The target is a DUF2203 domain-containing protein from Nitrospinota. Its binding site is a largely helical surface, mixing nonpolar and charged side chains, with strands and loops alongside.

Target sequence: MVANKKFFTVTEANSLIPRLLIDIPKIQKLSERLETDFPDVAQARRNAHLNGGSMHGAEYLRVAKVFQSMIKDLEEKGCILKGIEHGLVDFLGLIEGREVYLCWKLPEQKIEFWHDINGGFAGRRKIQPGDIQEPEPE

Starting minibinder, 93 residues: DEKSKEEILKRLVKLFKNLLKDFSDHADEFAKALSKLSSSKSSPNSRKHAFDLFEKAAEIAEKHGLFNEDFFEFFYLLQKFLKEDIDSSFEEN

This is the structural model for those sequences.
């Protein structure tokens, strides 16, 4: 069987934007919490016996599980995160038969831009009316 | 970046050797998952393999009550690898 690459239409990607507007800020806060609330986890072998064992580590694991799970859930839906603090998400799409990234950045309310696979956010271009794929009939 | 991810993977392998003392029954499963992550560090699948490894390690730690220093450092390094991969994909673009 051919390996399944999902290519998004603008309409399909737009259907996920309301979720991104909620989830990306949450992921950003979890990332900040992981960096600031657990300063000695990287040094856990030195500090665990002084703090009565694994209490801070267990809390770290709980937060890290939510962080990685939220990212995993978005990536399984085809949202490709491209920088947590920047709030960038790409979707693999097609314009004139070429693979592109449909590009979204928090807090944009819909997909309005695309860029070449290697072009990045700086190279994003506005989607033209002829680029918009029509909804398929049910 | 690539050098940061490579260093994180080297530290994960070193920690894995220590973890084998606690998980001889799971050694093959962990080794396979870590090998997949290491071989895919520059591919679209690297995040998937990081999720899989994180979930396997978390399941074992929770089931057996293993919250020692090596496990927490292992989870920290996995979380750091994931964040570095996401952040470096912005720099690529």
């Amino acid at each position: 069987m051919v390996a399944n690459k999902k290519f998004f239409t603008v309409t399909e990607a737009n259907s996920l934007i309301p979720r991104l507007l909620i989830d990306i800020p949450k992921i950003q806060k979890l990332s900040e919490r992981l960096e600031t609330d657990f300063p000695d986890v990287a040094q856990a072998r030195r500090n665990a016996h002084l703090n009565g064992g694994s209490m801070h580590g267990a809390e770290y694991l709980r937060v890290a599980k939510v962080f990685q799970s939220m990212i995993k859930d978005l990536e399984e839906k085809g949202c490709i995160l491209k920088g947590i603090e920047h709030g960038l998400v790409d979707f693999l799409g097609l314009i004139e038969g070429r693979e592109v990234y449909l590009c979204w950045k928090l807090p944009e309310q819909k997909i309005e831009f695309w860029h070449d696979i290697n072009g990045g956010f700086a190279g994003r271009r506005k989607i033209q009316p002829g680029d918009i794929q029509e909804p398929e009939p049910e | 970046d690539e050098k940061s991810k490579e260093e994180i993977l080297k530290r994960l392998v070193k920690l894995f050797k220590n973890l084998l003392k606690d998980f001889s029954d799971h050694a093959d499963e962990f080794a396979k998952a870590l090998s997949k992550l290491s071989s895919s560090k520059s591919s679209p699948n690297s995040r998937k393999h990081a999720f899989d490894l994180f979930e396997k390690a978390a399941e074992i730690a929770e089931k057996h009550g293993l919250f020692n220093e090596d496990f927490f450092e292992f989870f920290y390094l996995l979380q750091k690898f994931l964040k570095e991969d996401i952040d470096s994909s912005f720099e690529e673009n």

Every structure and binding outcome here comes from computation, not experiment. Each round changes the running best, initially the starting design.

Round 1 makes P44M and F72Y. Binder P44 has no stable target contact, while F72 rests against target G57. Does the pair weaken or strengthen the modelled grip?

Prediction: It strengthens it, and both changes carry forward. Y72 hydrogen-bonds to the backbone of target P39 and nestles among P39, A44, H56, G57 and Y60, while M44 only grazes the target. The added hydroxyl is a plausible contributor, but neither change is tested alone.

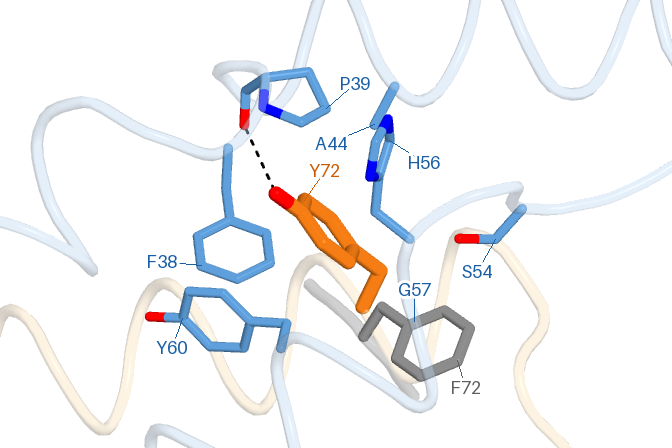
F72Y, with the old side chain gray, the new one orange and target residues, including P39, G57 and Y60, blue. The close-ups each come from a single predicted structure, whose polar contacts are dashed; the text goes by what most predictions agree on, which may be fewer bonds.

Round 2 combines R47Y, F54V and E73A. Binder R47 and E73 form salt bridges with target E75 and R45, respectively, and F54 lies across target L61, A64, K65 and Q68. Is this a stronger or weaker predicted binder than the running best?

Prediction: A far weaker one. The modelled complex is too uncertain to read contacts from, though removing charge pairs and a large ring together could explain the drop.

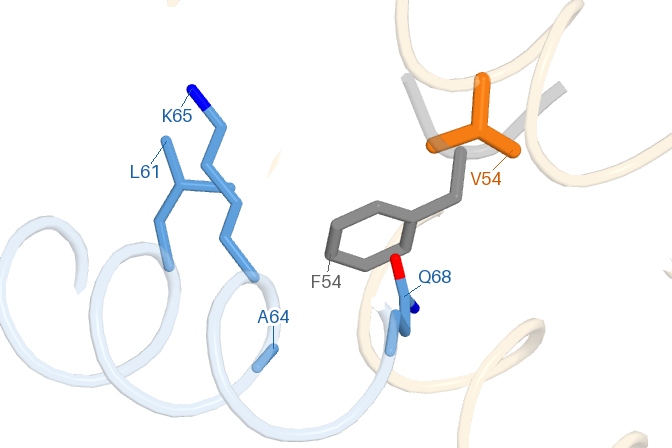
F54V beside target L61, A64, K65 and Q68.

Round 3 tries E73F and F90L in binder helix 4. E73 touches target V41 as well as R45, and F90 meets target H86 and L88. Should the target gain a stronger partner?

Prediction: No, a weaker one. F73 leans on target A44 and R45 without a salt bridge, and L90 keeps only target H86. Either change could be responsible.

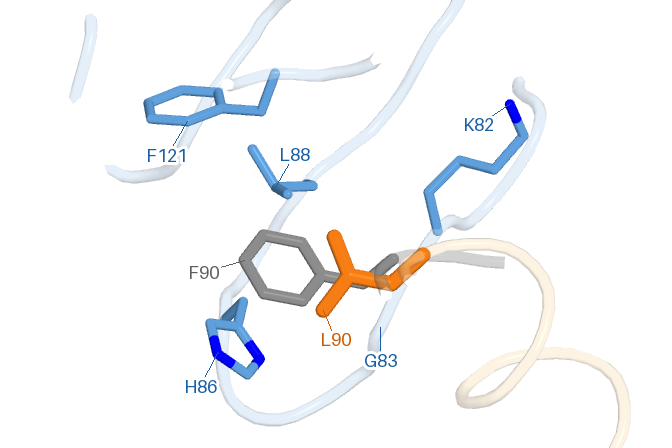
F90L near target H86, L88 and F121.

Round 4 makes F67K in the loop before binder helix 4, where the phenylalanine covers target G57 and A58. With this change, would computed binding get stronger?

Prediction: No, it would weaken. K67 finds no lasting contact, and binder A58 and E62 lose their packing against target L61. A flexible, charged side chain probably suits this nonpolar patch less well than a flat ring.

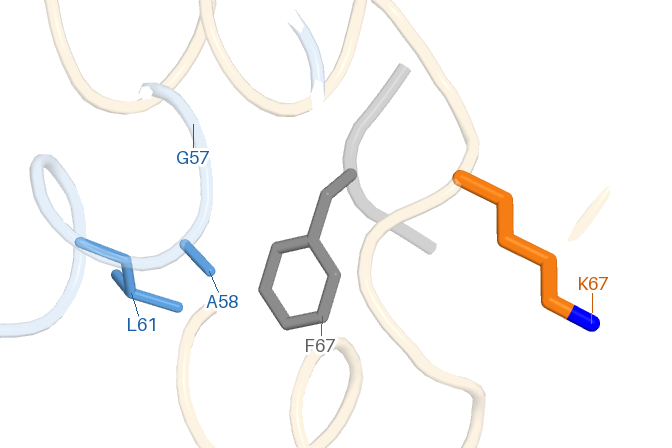
F67K with target G57, A58 and L61.

Round 5 makes F54H in binder helix 3, replacing the ring that spans target L61, A64, K65 and Q68. If built, would this variant be expected to beat the running best?

Prediction: Probably not; it would fall short. H54 keeps target K65 and Q68 but loses L61 and A64, suggesting that histidine is too small or polar for the greasy side of this patch.

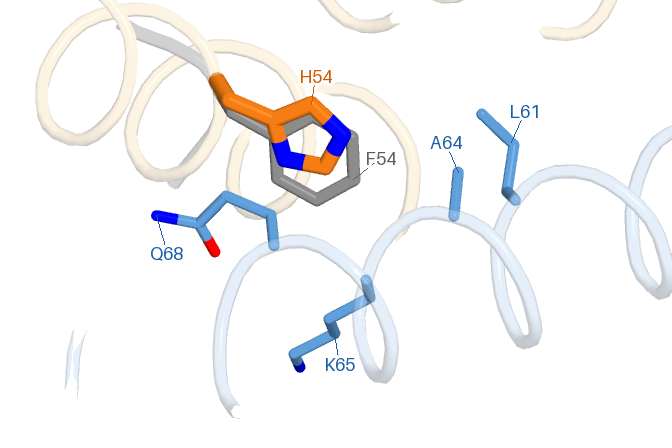
F54H with target L61, A64, K65 and Q68.

Round 6 brings E62Q, N68M and N93V. Binder E62 touches target L61 and salt-bridges to K65, N68 brushes target S54, and N93 skims the target loop around G120. True or false: these changes cost predicted binding.

Prediction: True, a great deal of it. Q62 and M68 make no persistent contacts, and V93 meets target A122. Losing the charge opposite target K65 may matter, although that change is not isolated.

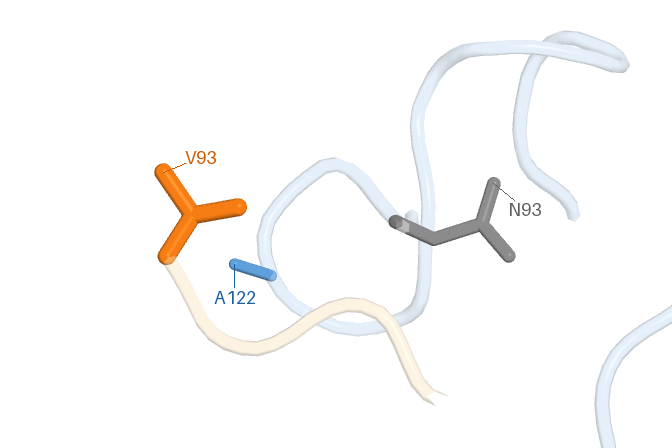
N93V near target A122, with the old binder laid onto the new pose.

Round 7 pairs F67I with K83W. Binder F67 covers target G57 and A58, while K83, in helix 4, forms salt bridges with target E35 and E85. Does the modelled grip tighten or loosen?

Prediction: It loosens sharply. I67 has no settled contact, and W83 only brushes target S31, E35 and I84. Giving up the loop's ring, the positive charge or both is the likely cost.

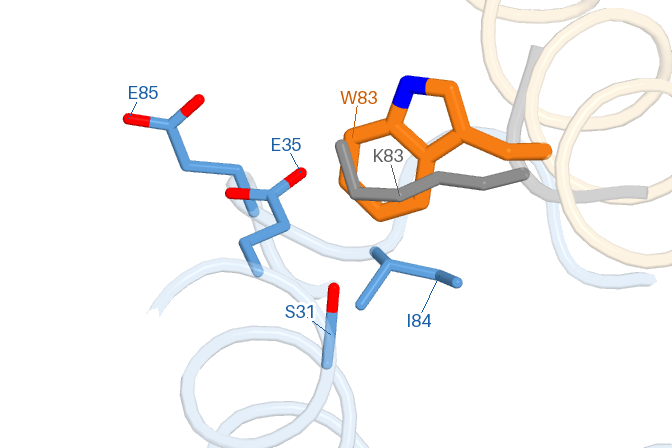
K83W among target S31, E35, I84 and E85.

Round 8 tries R47M and E73Y. Binder R47, in helix 3, pairs with target E75 and hydrogen-bonds to the target's L81 backbone; E73 pairs with target R45. Which describes the variant in the model, stronger or weaker?

Prediction: Much weaker. M47 hardly reaches target I71 and E75, while Y73 lies against target R45. Neither can form a salt bridge, and methionine cannot donate arginine's hydrogen bond, which may explain the loss.

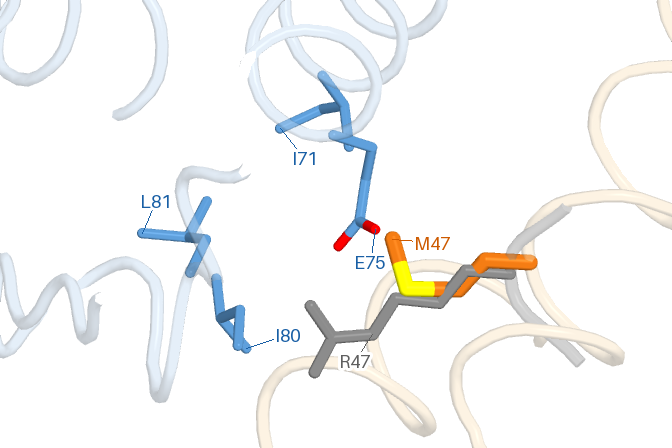
R47M beside target I71, E75, I80 and L81.

Round 9 makes F75W in binder helix 4, where the phenylalanine sits against target Y60 and L61. Should this give the target a stronger partner?

Prediction: No, a far weaker one. W75 contacts target L61 and K65, but binder F54, A58 and E62 all lose their hold on L61. The larger ring seems to crowd out its neighbours.

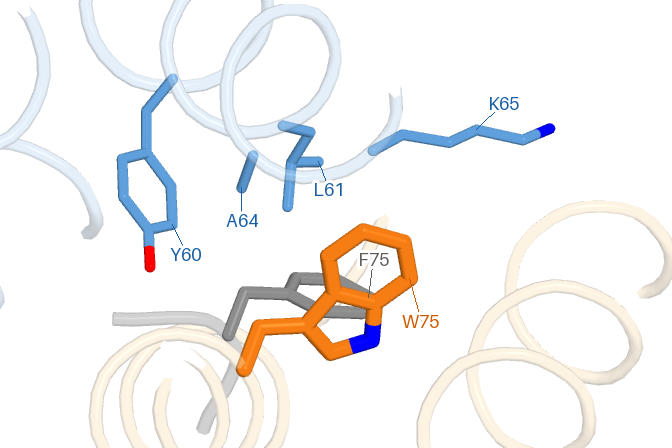
F75W with target Y60, L61, A64 and K65.

Round 10 makes Q79I, a turn further along, where the glutamine touches target L34 and F67. With isoleucine there, would computed binding get stronger?

Prediction: Yes, and Q79I joins the running best. I79 fits against target Y60, A64 and F67, while binder E55 and K83 gain hydrogen bonds to target Q68 and S31, respectively. These nonpolar surroundings probably favor a hydrocarbon over an amide.

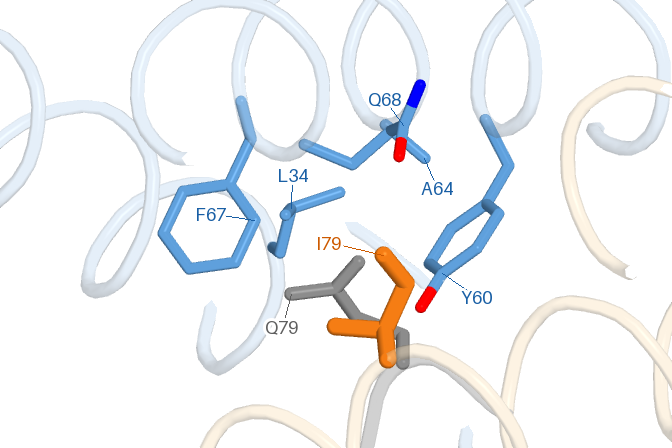
Q79I among target L34, Y60, A64 and F67.

Round 11 tries E73Y alone, replacing the binder glutamate that touches target V41 and pairs with R45. Would this variant be expected to outdo the running best?

Prediction: Probably not; it would bind less well. Y73 rests on target A44 and R45, the salt bridge disappears, and binder A58 and E62 slip off target L61. Added bulk may matter as much as lost charge.

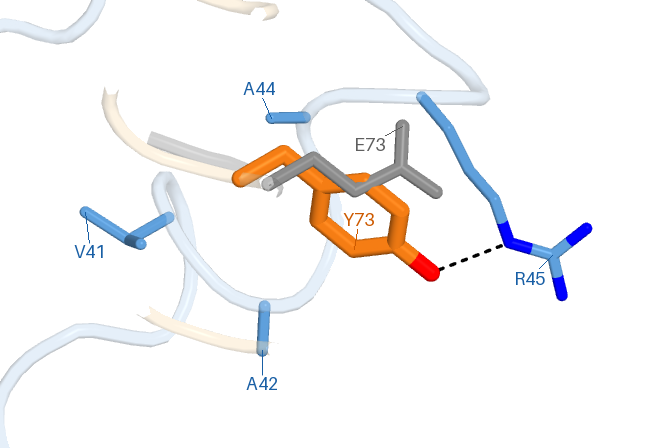
E73Y near target V41, A44 and R45.

Round 12 makes F90E. Binder F90 touches target H86, L88 and F121 and shares a backbone hydrogen bond with target K82. True or false: the change costs predicted binding.

Prediction: False; binding is about the same, and the running best keeps F90. E90 preserves the backbone bond, contacts target G83, H86 and L88, and hydrogen-bonds to H86, perhaps offsetting the missing ring.

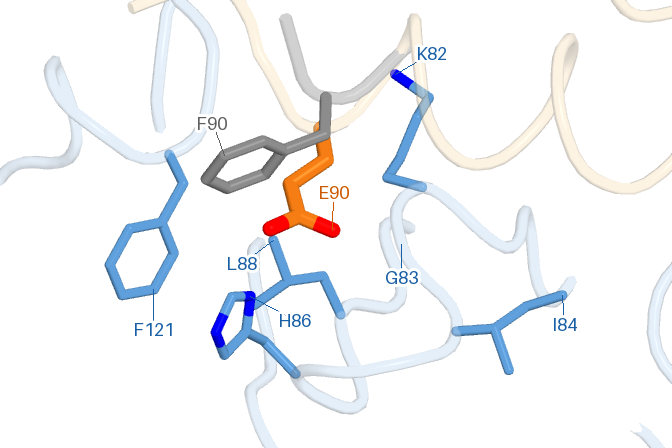
F90E with target K82, G83, H86, L88 and F121.

Round 13 makes N93H at the binder's C-terminus, which rests on target G120. Does this weaken or strengthen the modelled grip?

Prediction: Neither, so N93 stays. H93 lies along target N118, G119 and G120 and hydrogen-bonds to the G120 backbone. Contacts at a chain end may be too mobile to add much.

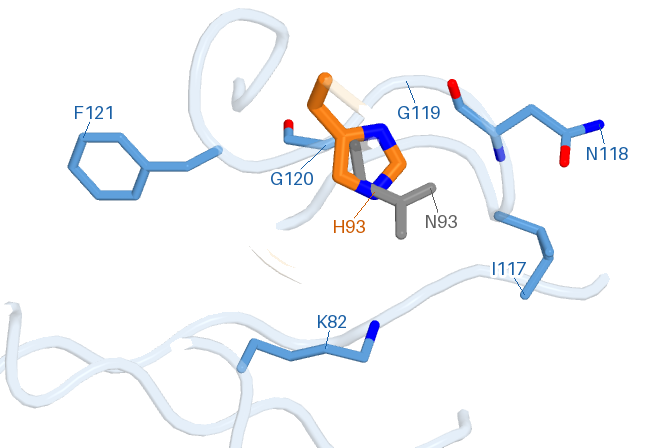
N93H beside target N118, G119 and G120.

Round 14 combines F30V, E69P and D85N. Binder F30, in helix 2, and D85, in helix 4, lack stable target contacts; E69, at the start of helix 4, touches target R45 and A48. Is the predicted binder stronger or weaker?

Prediction: Stronger, and all three changes carry forward. P69 keeps the same partners, V30 and N85 remain unengaged, and binder A58 gains contact with target K65. The contacts do little to explain the gain. Proline often suits the start of a helix, but no single change can be credited.

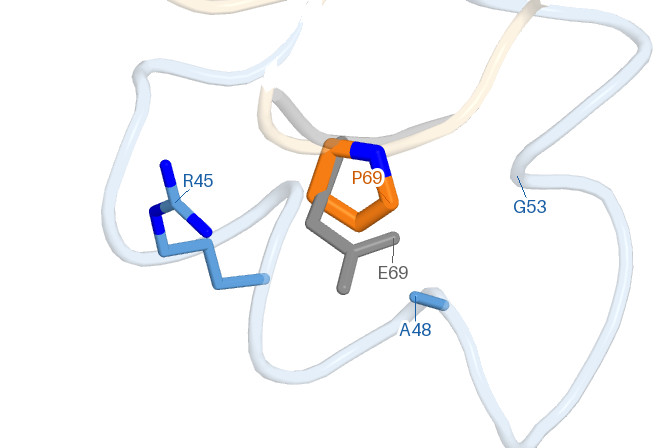
E69P near target R45, A48 and G53.

Round 15 brings F67Y, E73S and Y76R. Binder F67 covers target G57, A58 and L61, E73 engages target V41 and R45, and Y76 meets target V41 and Y60. Should the target gain a stronger partner?

Prediction: No, an equivalent one, and none is kept. Y67 still covers target G57 and A58, S73 touches target V41, and R76 contacts target Y60 and hydrogen-bonds to the P39 backbone. The E73 salt bridge thus seems dispensable here, possibly because the other changes compensate.

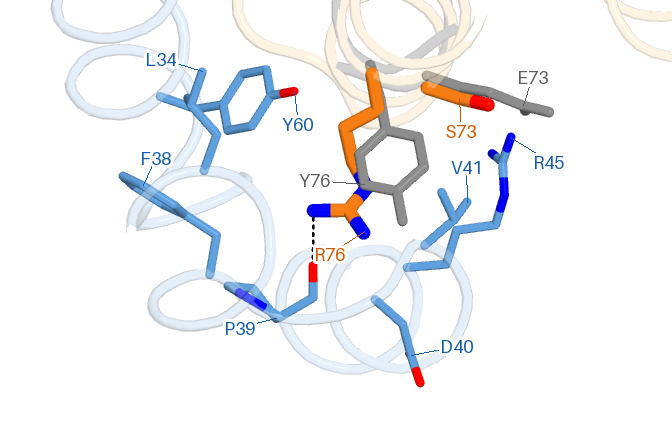
Y76R and E73S with target P39, V41, R45 and Y60.

Round 16 pairs P69V with N93M. Binder P69 sits against target R45 and A48, while N93 makes only glancing contacts, including target G120. Would computed binding get stronger?

Prediction: No, it would stay about the same, so the running best stands. V69 adds target A44, and M93 lies against target G120 and F121. Proline appears not to be essential at binder position 69.

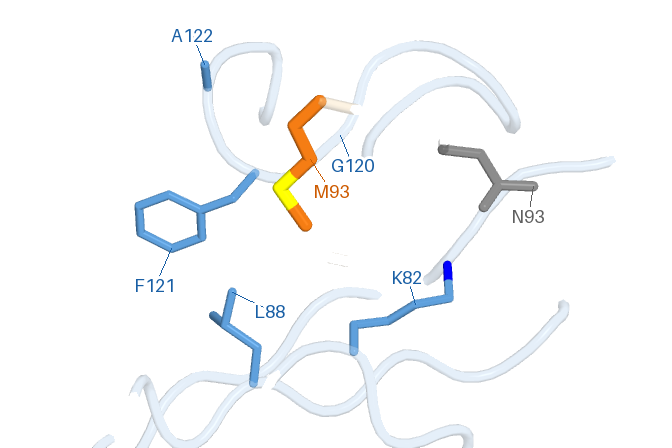
N93M near target G120 and F121, with the old binder laid onto the new pose.

The overall best is the round 14 design, carrying F30V, P44M, E69P, F72Y, Q79I and D85N. It is predicted to bind far better than the start, with a confidently modelled interface.

Its sequence: DEKSKEEILKRLVKLFKNLLKDFSDHADEVAKALSKLSSSKSSMNSRKHAFDLFEKAAEIAEKHGLFNPDFYEFFYLLIKFLKENIDSSFEEN

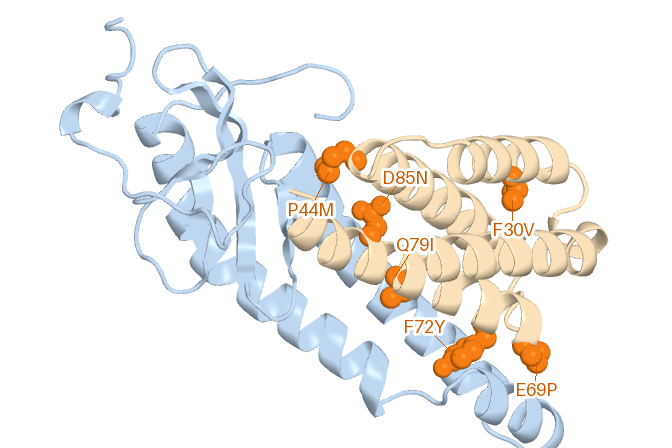
The whole final complex, with the target pale blue, the binder pale orange and side chains that differ from the start as orange spheres.

What does this target want? The predictions favor a closely fitted nonpolar core from binder helices 3 and 4. That means phenylalanines at 54 and 75 against target L61, an aromatic ring at loop position 67 over target G57 and A58, and isoleucine at 79 against target A64 and F67. Tyrosine at 72 supplies a hydrogen bond to the target backbone, though its benefit is never isolated. Binder F51 and I86 also pack against target I71 but go untested.

Around that core, the favored designs keep complementary charges: binder R47 opposite target E75, E62 opposite target K65, and E73 opposite target R45. They also keep binder K83, which ends up hydrogen-bonded to target S31. Binder positions 69, 90 and 93 look more forgiving.

The predictions argue against histidine at binder position 54, lysine at 67, aromatic rings at 73 and tryptophan at 75. Many of the variants predicted to be weaker lose packing around target L61, so a new contact is best judged alongside what it displaces.